Mutating a helical minibinder against Syntrophus uridine kinase

Target, uridine kinase from Syntrophus: MTEEIQDLGTFDGMEGMERLRREAEDLLLRSPKIVIAVAGLPGSGKTVFVKDFARFGFGRLGKRDLVVIDDNTLYSTPFWRLTWKKLTLRKGSWRDFLASRNCRAVIFSNWVPSRFLDSADILVNLAVPEPRRLSRLRKREKGHPEKFDIQQKKTTLPVEPPFSVGRSMTIINDTRFSLLWCLFWMLRRGLSL

Starting binder, 63 residues: MSREERERKEEEFMRIFKEFKKEMDKLFDQLEEAEDDEEKMEVRRKMIELIIRLLAAVLEIKR

Backbone model:
Amino acid sequence: MTEEIQDLGTFDGMEGMERLRREAEDLLLRSPKIVIAVAGLPGSGKTVFVKDFARFGFGRLGKRDLVVIDDNTLYSTPFWRLTWKKLTLRKGSWRDFLASRNCRAVIFSNWVPSRFLDSADILVNLAVPEPRRLSRLRKREKGHPEKFDIQQKKTTLPVEPPFSVGRSMTIINDTRFSLLWCLFWMLRRGLSL
Amino acid sequence: MSREERERKEEEFMRIFKEFKKEMDKLFDQLEEAEDDEEKMEVRRKMIELIIRLLAAVLEIKR
Repeated sequence: MTEEIQDLGTFDGMEGMERLRREAEDLLLRSPKIVIAVAGLPGSGKTVFVKDFARFGFGRLGKRDLVVIDDNTLYSTPFWRLTWKKLTLRKGSWRDFLASRNCRAVIFSNWVPSRFLDSADILVNLAVPEPRRLSRLRKREKGHPEKFDIQQKKTTLPVEPPFSVGRSMTIINDTRFSLLWCLFWMLRRGLSL
Repeated sequence: MSREERERKEEEFMRIFKEFKKEMDKLFDQLEEAEDDEEKMEVRRKMIELIIRLLAAVLEIKR
């Protein structure tokens, strides 16, 4: 039986981030804690996308309201500098680990989150034009042609076990300006938005 | 702030920021195509000016 998902559609990056904020804050009216899964092919910019949440929060959620995980790495900003910690968890331990975090939202980034999670309140799929994806991978894997070859071949998501998702959306992650989201959130907050 | 005013500010902010991103992307294209340091410096000057214009436009929303 296919689990029914509320698909919100595809958004450009700015409208997608605003929509994500609205959906997350709406869910938090009825739940003390939510899980936002962020998926996308290698080179889609997942890591940069979620590290900004750890640095700046989003919407009404401050950085202390969030737990941000990218692959096996926990990111946080205890003062003014982004820090990280590699986690060594068995695959079956992620549910309990995330349930025990004292936060309003978990941001869990992985190219295939369903390998680790049974469910998410919001699934964000990051889309990027293929030339941009390959360009990012080439730069990232400079000096490691074997890793580039493996990652660039991952052009479709694998067949997955059932993954329960409340709401789903796609955000086109086509930014070329590394400070884009910092300015976006800083200015929105300056307007009390 | 009233709901109506918040919605107006949000719409105007999104319009302004969208235009900023569009213009900044064009400047990055120009920067990648620049052949010498003089051209690169001129493109970077335009980027700084664009950021200043963004800040000014956002301040007008706030008044």

The site centered on a hydrophobic helical stretch of the target (F177, L180, L183, F184, L187 and L191), with R176 and R188 offering positive charges. The binder laid its first helix along this stretch, while its second helix covered target L187 and L191. All structures and binding effects here came from computation, and none from experiment. Mutations always refer to the binder.

1. R63K changed the binder's last residue, which had no steady contact with the target. Compared with the start, the binder carrying it showed about the same predicted affinity, and the start was retained. The lysine found no partner either, and it preserved the charge.

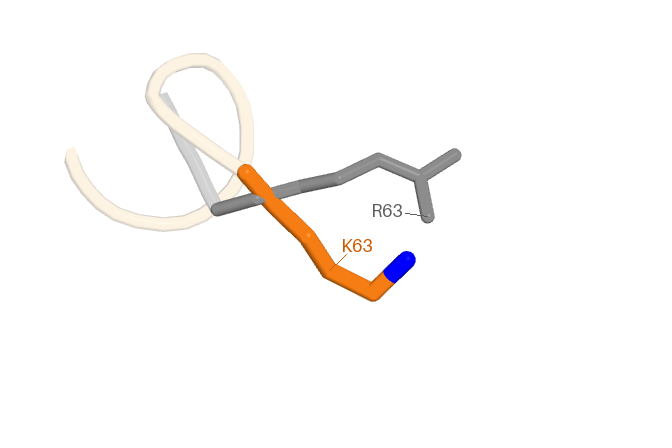
R63K, with no target residue near enough to draw; close-ups show the old side chain in gray, the new one in orange and target residues in blue. The close-ups each come from a single predicted structure, whose polar contacts are dashed; only those that persist from model to model count as bonds in the text.

2. M1Q, E32D and L54K came together. M1 had rested on target S192, E32 had formed a salt bridge with target R176, and L54 had touched target L187. The variant was predicted to bind far less tightly than the start and was dropped. It had no reliable docked position. A lysine against a leucine was a plausible cause, though the shorter acid at 32 or the change at 1 could have contributed.

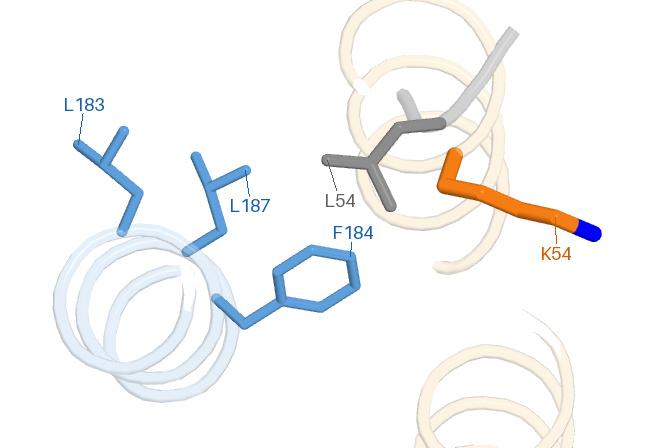
L54K beside target L183, F184 and L187.

3. D29S replaced another salt-bridge partner of target R176, and V58F enlarged a second-helix residue lying against target L187 and L191. The predicted effect was strongly unfavorable, so the start stayed. S29 made no lasting contact, F58 met the same two leucines, and the binder's N-terminal end lost its hold on target S192. The missing charge pair, the extra bulk or both may have been responsible.

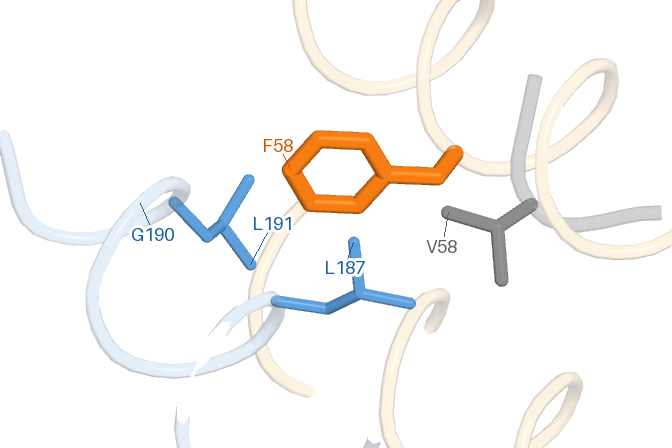
V58F beside target L187, G190 and L191.

4. F17W, M24L and F28L altered one face of the first helix. F17 had touched target M14, L180, L183 and F184, M24 had touched target F177, and F28 had touched target R176 and F177. Relative to the start, this binder gained predicted affinity and became the best design so far. W17 lay against target L180, L183 and F184, binder L24 and F20 both reached target L180, and L28 had no steady partner. Packing seemed to shift usefully toward target L180, but no single mutation could be credited.

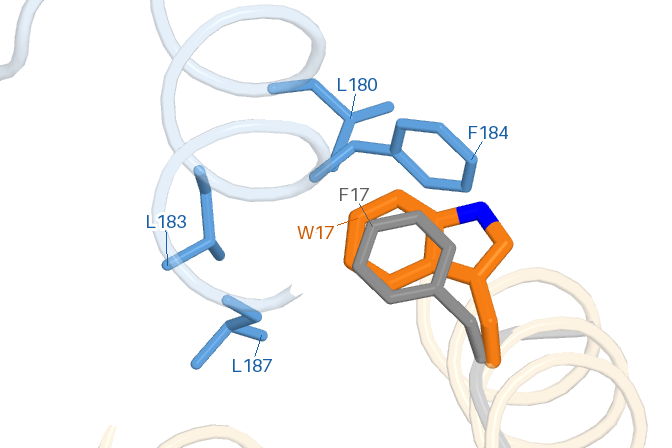
F17W among target L180, L183, F184 and L187, with the old binder superimposed on the new pose.

5. R63K was tried on this new background, where R63 again lacked a steady target contact. The variant was expected to bind far less tightly than the best design so far and was discarded. K63 also stayed clear of the target, so the contacts did not explain the drop.

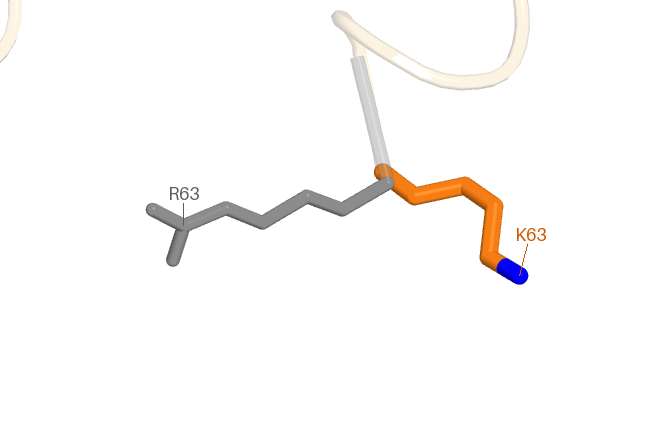
R63K, with the old binder superimposed on the new pose and no target residue in drawing range.

6. E10Y replaced the first-helix glutamate that paired with target R188. The prediction was very unfavorable, and E10 was kept. No dependable binding mode emerged. Tyrosine is bulky and uncharged, which suggested that this spot needed the salt bridge, lacked room for a ring, or both.

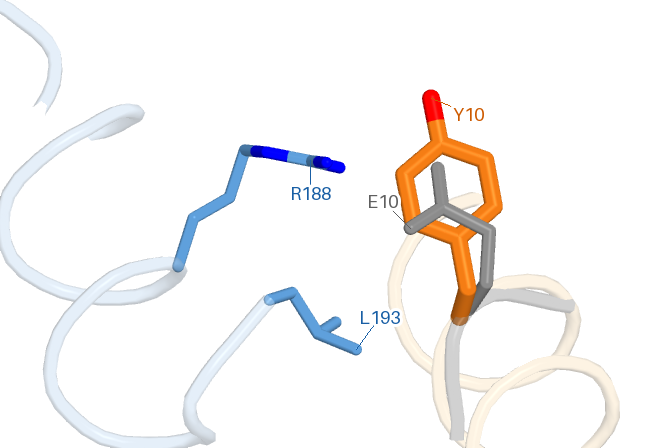
E10Y near target R188 and L193, with the variant placed on the earlier pose.

7. R15E in the first helix and M41K in the second changed residues with no regular target partners. Against the best design so far, this binder lost predicted affinity and was set aside. Neither new residue engaged the target, but binder F20 lost contact with target L180. The altered charges may have acted indirectly, through the binder's own helices.

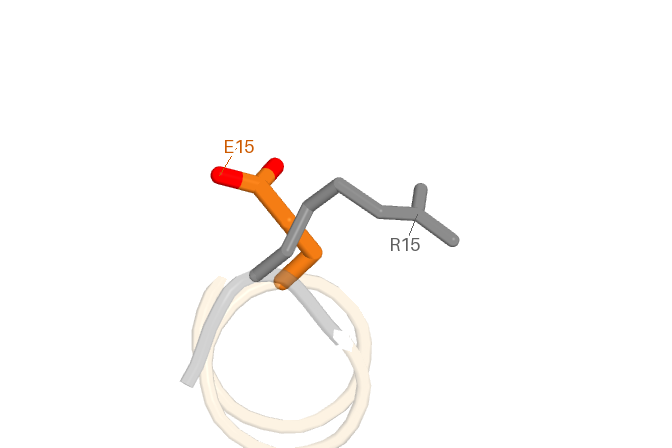
R15E, with no target residue close enough to show.

8. E10Y, F13H and V58E were combined. E10 had paired with target R188, F13 had sat among target F184, L187, R188 and L191, and V58 had touched target L187 and L191. The variant was predicted to bind much more weakly than the best design so far and was not kept. It could not be placed with confidence. Polar groups probably suited this greasy patch poorly, but E10Y had already been very damaging alone, so the cost of the other two was unknown.

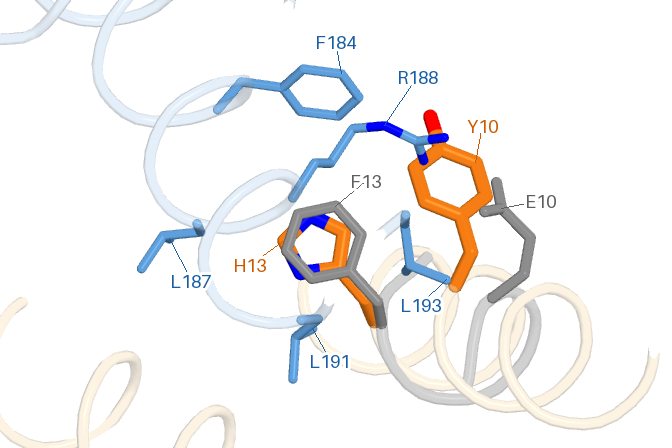
F13H and E10Y near target F184, L187, R188, L191 and L193, overlaid on the earlier pose.

9. F13Y added a hydroxyl to the ring nestled among target F184, L187, R188 and L191. The computed effect on binding was severely unfavorable, and F13 stayed. No convincing complex was obtained. The likely reason was that this largely nonpolar pocket had no room or hydrogen-bond partner for a buried hydroxyl.

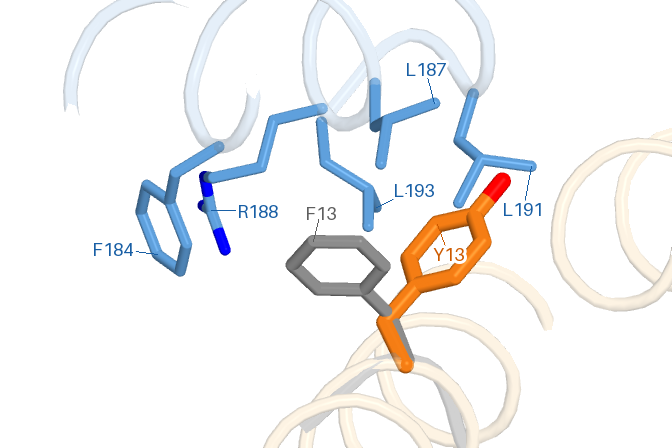
F13Y among target F184, L187, R188, L191 and L193, overlaid on the earlier pose.

10. R6F and D25I both fell in the first helix. R6 had hydrogen-bonded to the backbone of target S192 and leaned on target L193, while D25 had no steady contact. Compared with the best design so far, this binder showed higher predicted affinity, and both mutations were carried forward. F6 kept only the L193 contact, and I25 reached target L180. Binder F13, F20 and L24 picked up target L193, L183 and L179 respectively, although F20 left L180. A broader hydrophobic face probably helped.

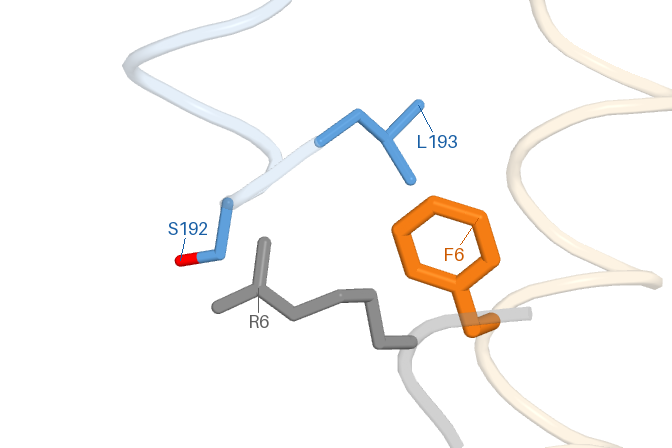
R6F beside target S192 and L193.

11. F6R, K21A and D29K came next. F6 had touched target L193, K21 had lain against target L180, and D29 by now only grazed target T175. The variant was expected to bind about as well as the best design so far, which stayed in place. R6 recovered its hydrogen bond to target S192, while A21 and K29 only brushed their predecessors' partners. Unless the effects cancelled, this hinted that D25I had mattered more than R6F.

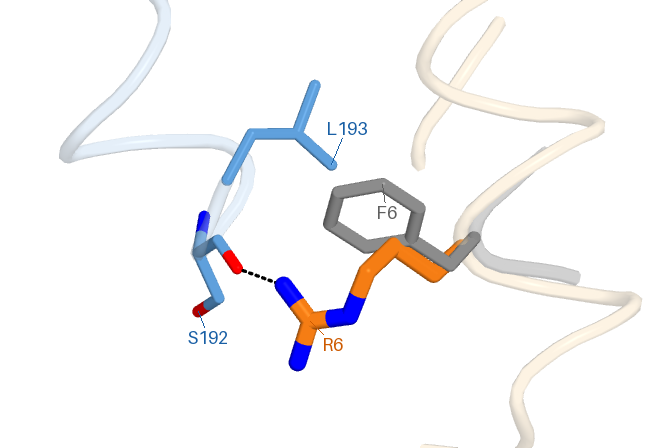
F6R beside target S192 and L193.

12. D29Y replaced the aspartate that skimmed target T175. The predicted effect was favorable, making this the best design so far. Y29 packed against target D174 and T175 and hydrogen-bonded to D174, and binder E32 also gained contact with T175. Tyrosine apparently suited this loop because it offered reach, a packing surface and a hydrogen-bond donor.

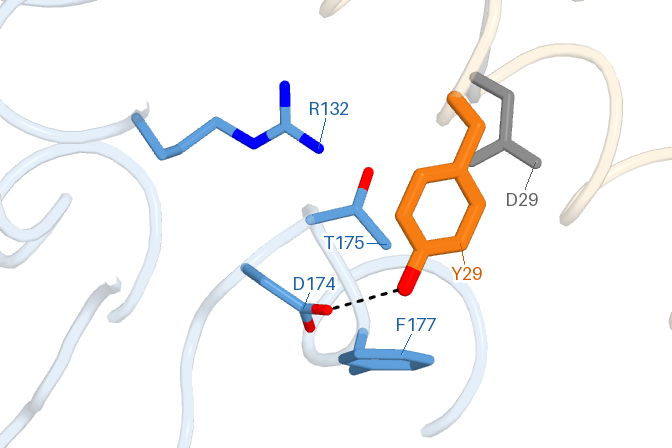
D29Y near target R132, D174, T175 and F177.

13. F6S removed the ring resting on target L193. Next to the best design so far, this binder showed essentially no change in predicted affinity, and F6 was retained. S6 hardly reached L193, and binder F13 lost that contact too. Packing on the target's last residue thus seemed dispensable, again pointing to I25 for the gain in design 10.

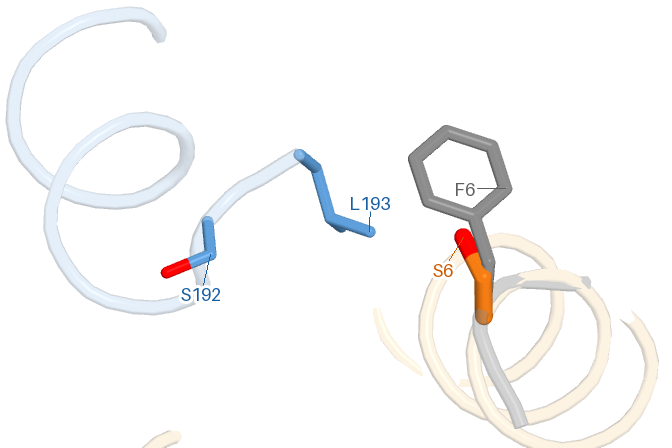
F6S beside target S192 and L193.

14. M14S shortened a first-helix side chain that touched target F184. The variant was predicted to bind about as tightly as the best design so far and was not adopted. S14 had no steady contact. Binder F13 and W17 also covered F184, which may have made the methionine redundant.

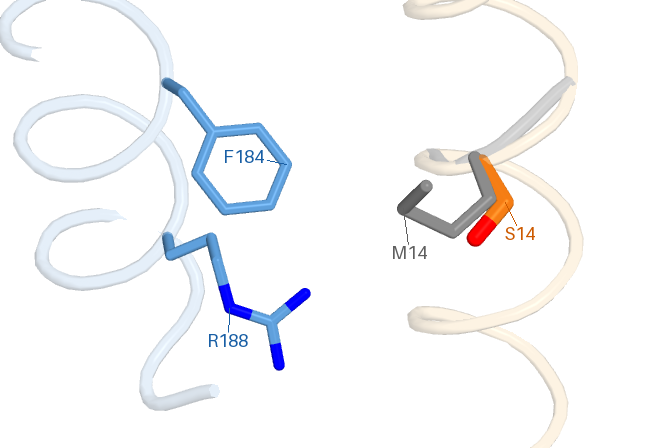
M14S near target F184 and R188.

15. W17L, F20I and L31M were made together. W17 had covered target L180, L183 and F184, F20 had touched target L180 and L183, and L31 had just brushed target K139. The prediction was heavily unfavorable, and none was kept. The binder had no trustworthy placement. Smaller aliphatic side chains may have failed to fill the space of two central rings, though the three mutations were not separated.

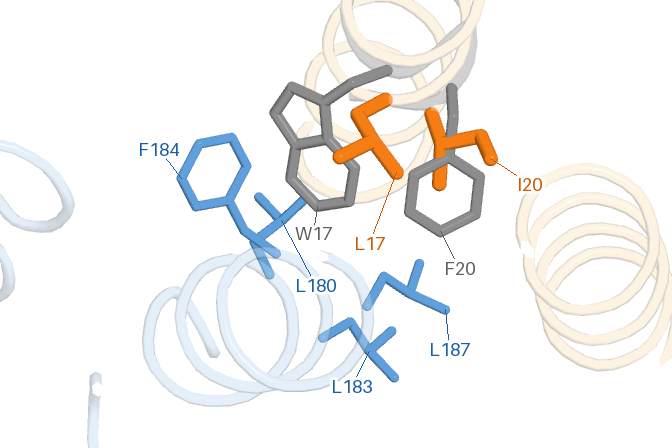
W17L and F20I near target L180, L183, F184 and L187, overlaid on the earlier pose.

16. E33Q neutralized a salt-bridge partner of target R132, and I61E replaced a second-helix residue lying against target L191. Compared with the best design so far, this binder showed a large loss of predicted affinity and was rejected. Its position on the target was uncertain. Either the lost charge pair or an acid facing a leucine could have accounted for that.

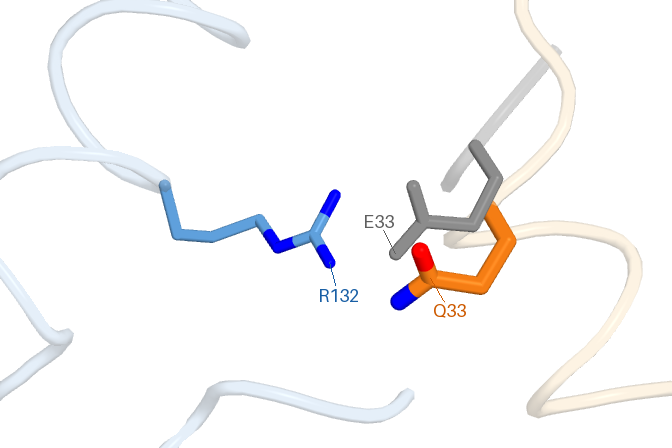
E33Q beside target R132.

The best overall was design 12, carrying R6F, F17W, M24L, D25I, F28L and D29Y. Its interface was modelled with confidence, and it was predicted to bind far better than the start.

Final sequence: MSREEFERKEEEFMRIWKEFKKELIKLLYQLEEAEDDEEKMEVRRKMIELIIRLLAAVLEIKR

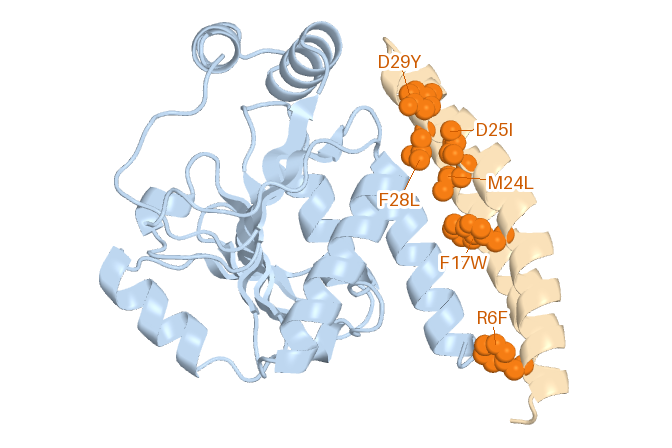
The final complex, with the target in pale blue, the binder in pale orange and side chains that differ from the start as orange spheres.

The predictions favored a continuous hydrophobic face on the binder's first helix. That meant phenylalanine at 13 among target F184, L187 and L191, probably aromatics at 17 and 20 over target L180 and L183, and aliphatic residues at 24 and 25 against L180. On the second helix, L54, V58 and I61 covered target L187 and L191. Designs with a charge or a ring at these three positions fared much worse, although each also carried other mutations.

Around that core, the predictions favored glutamate at 10 for target R188 and tyrosine at 29 for target D174 and T175. In the final model, binder E32 paired with target R132 and R136, and E33 with R132, but neither acid was tested alone. Binder positions 6 and 14 tolerated serine. The clearest interface changes to avoid were tyrosines at 10 and 13, and even mutations away from the contact surface sometimes lowered predicted affinity.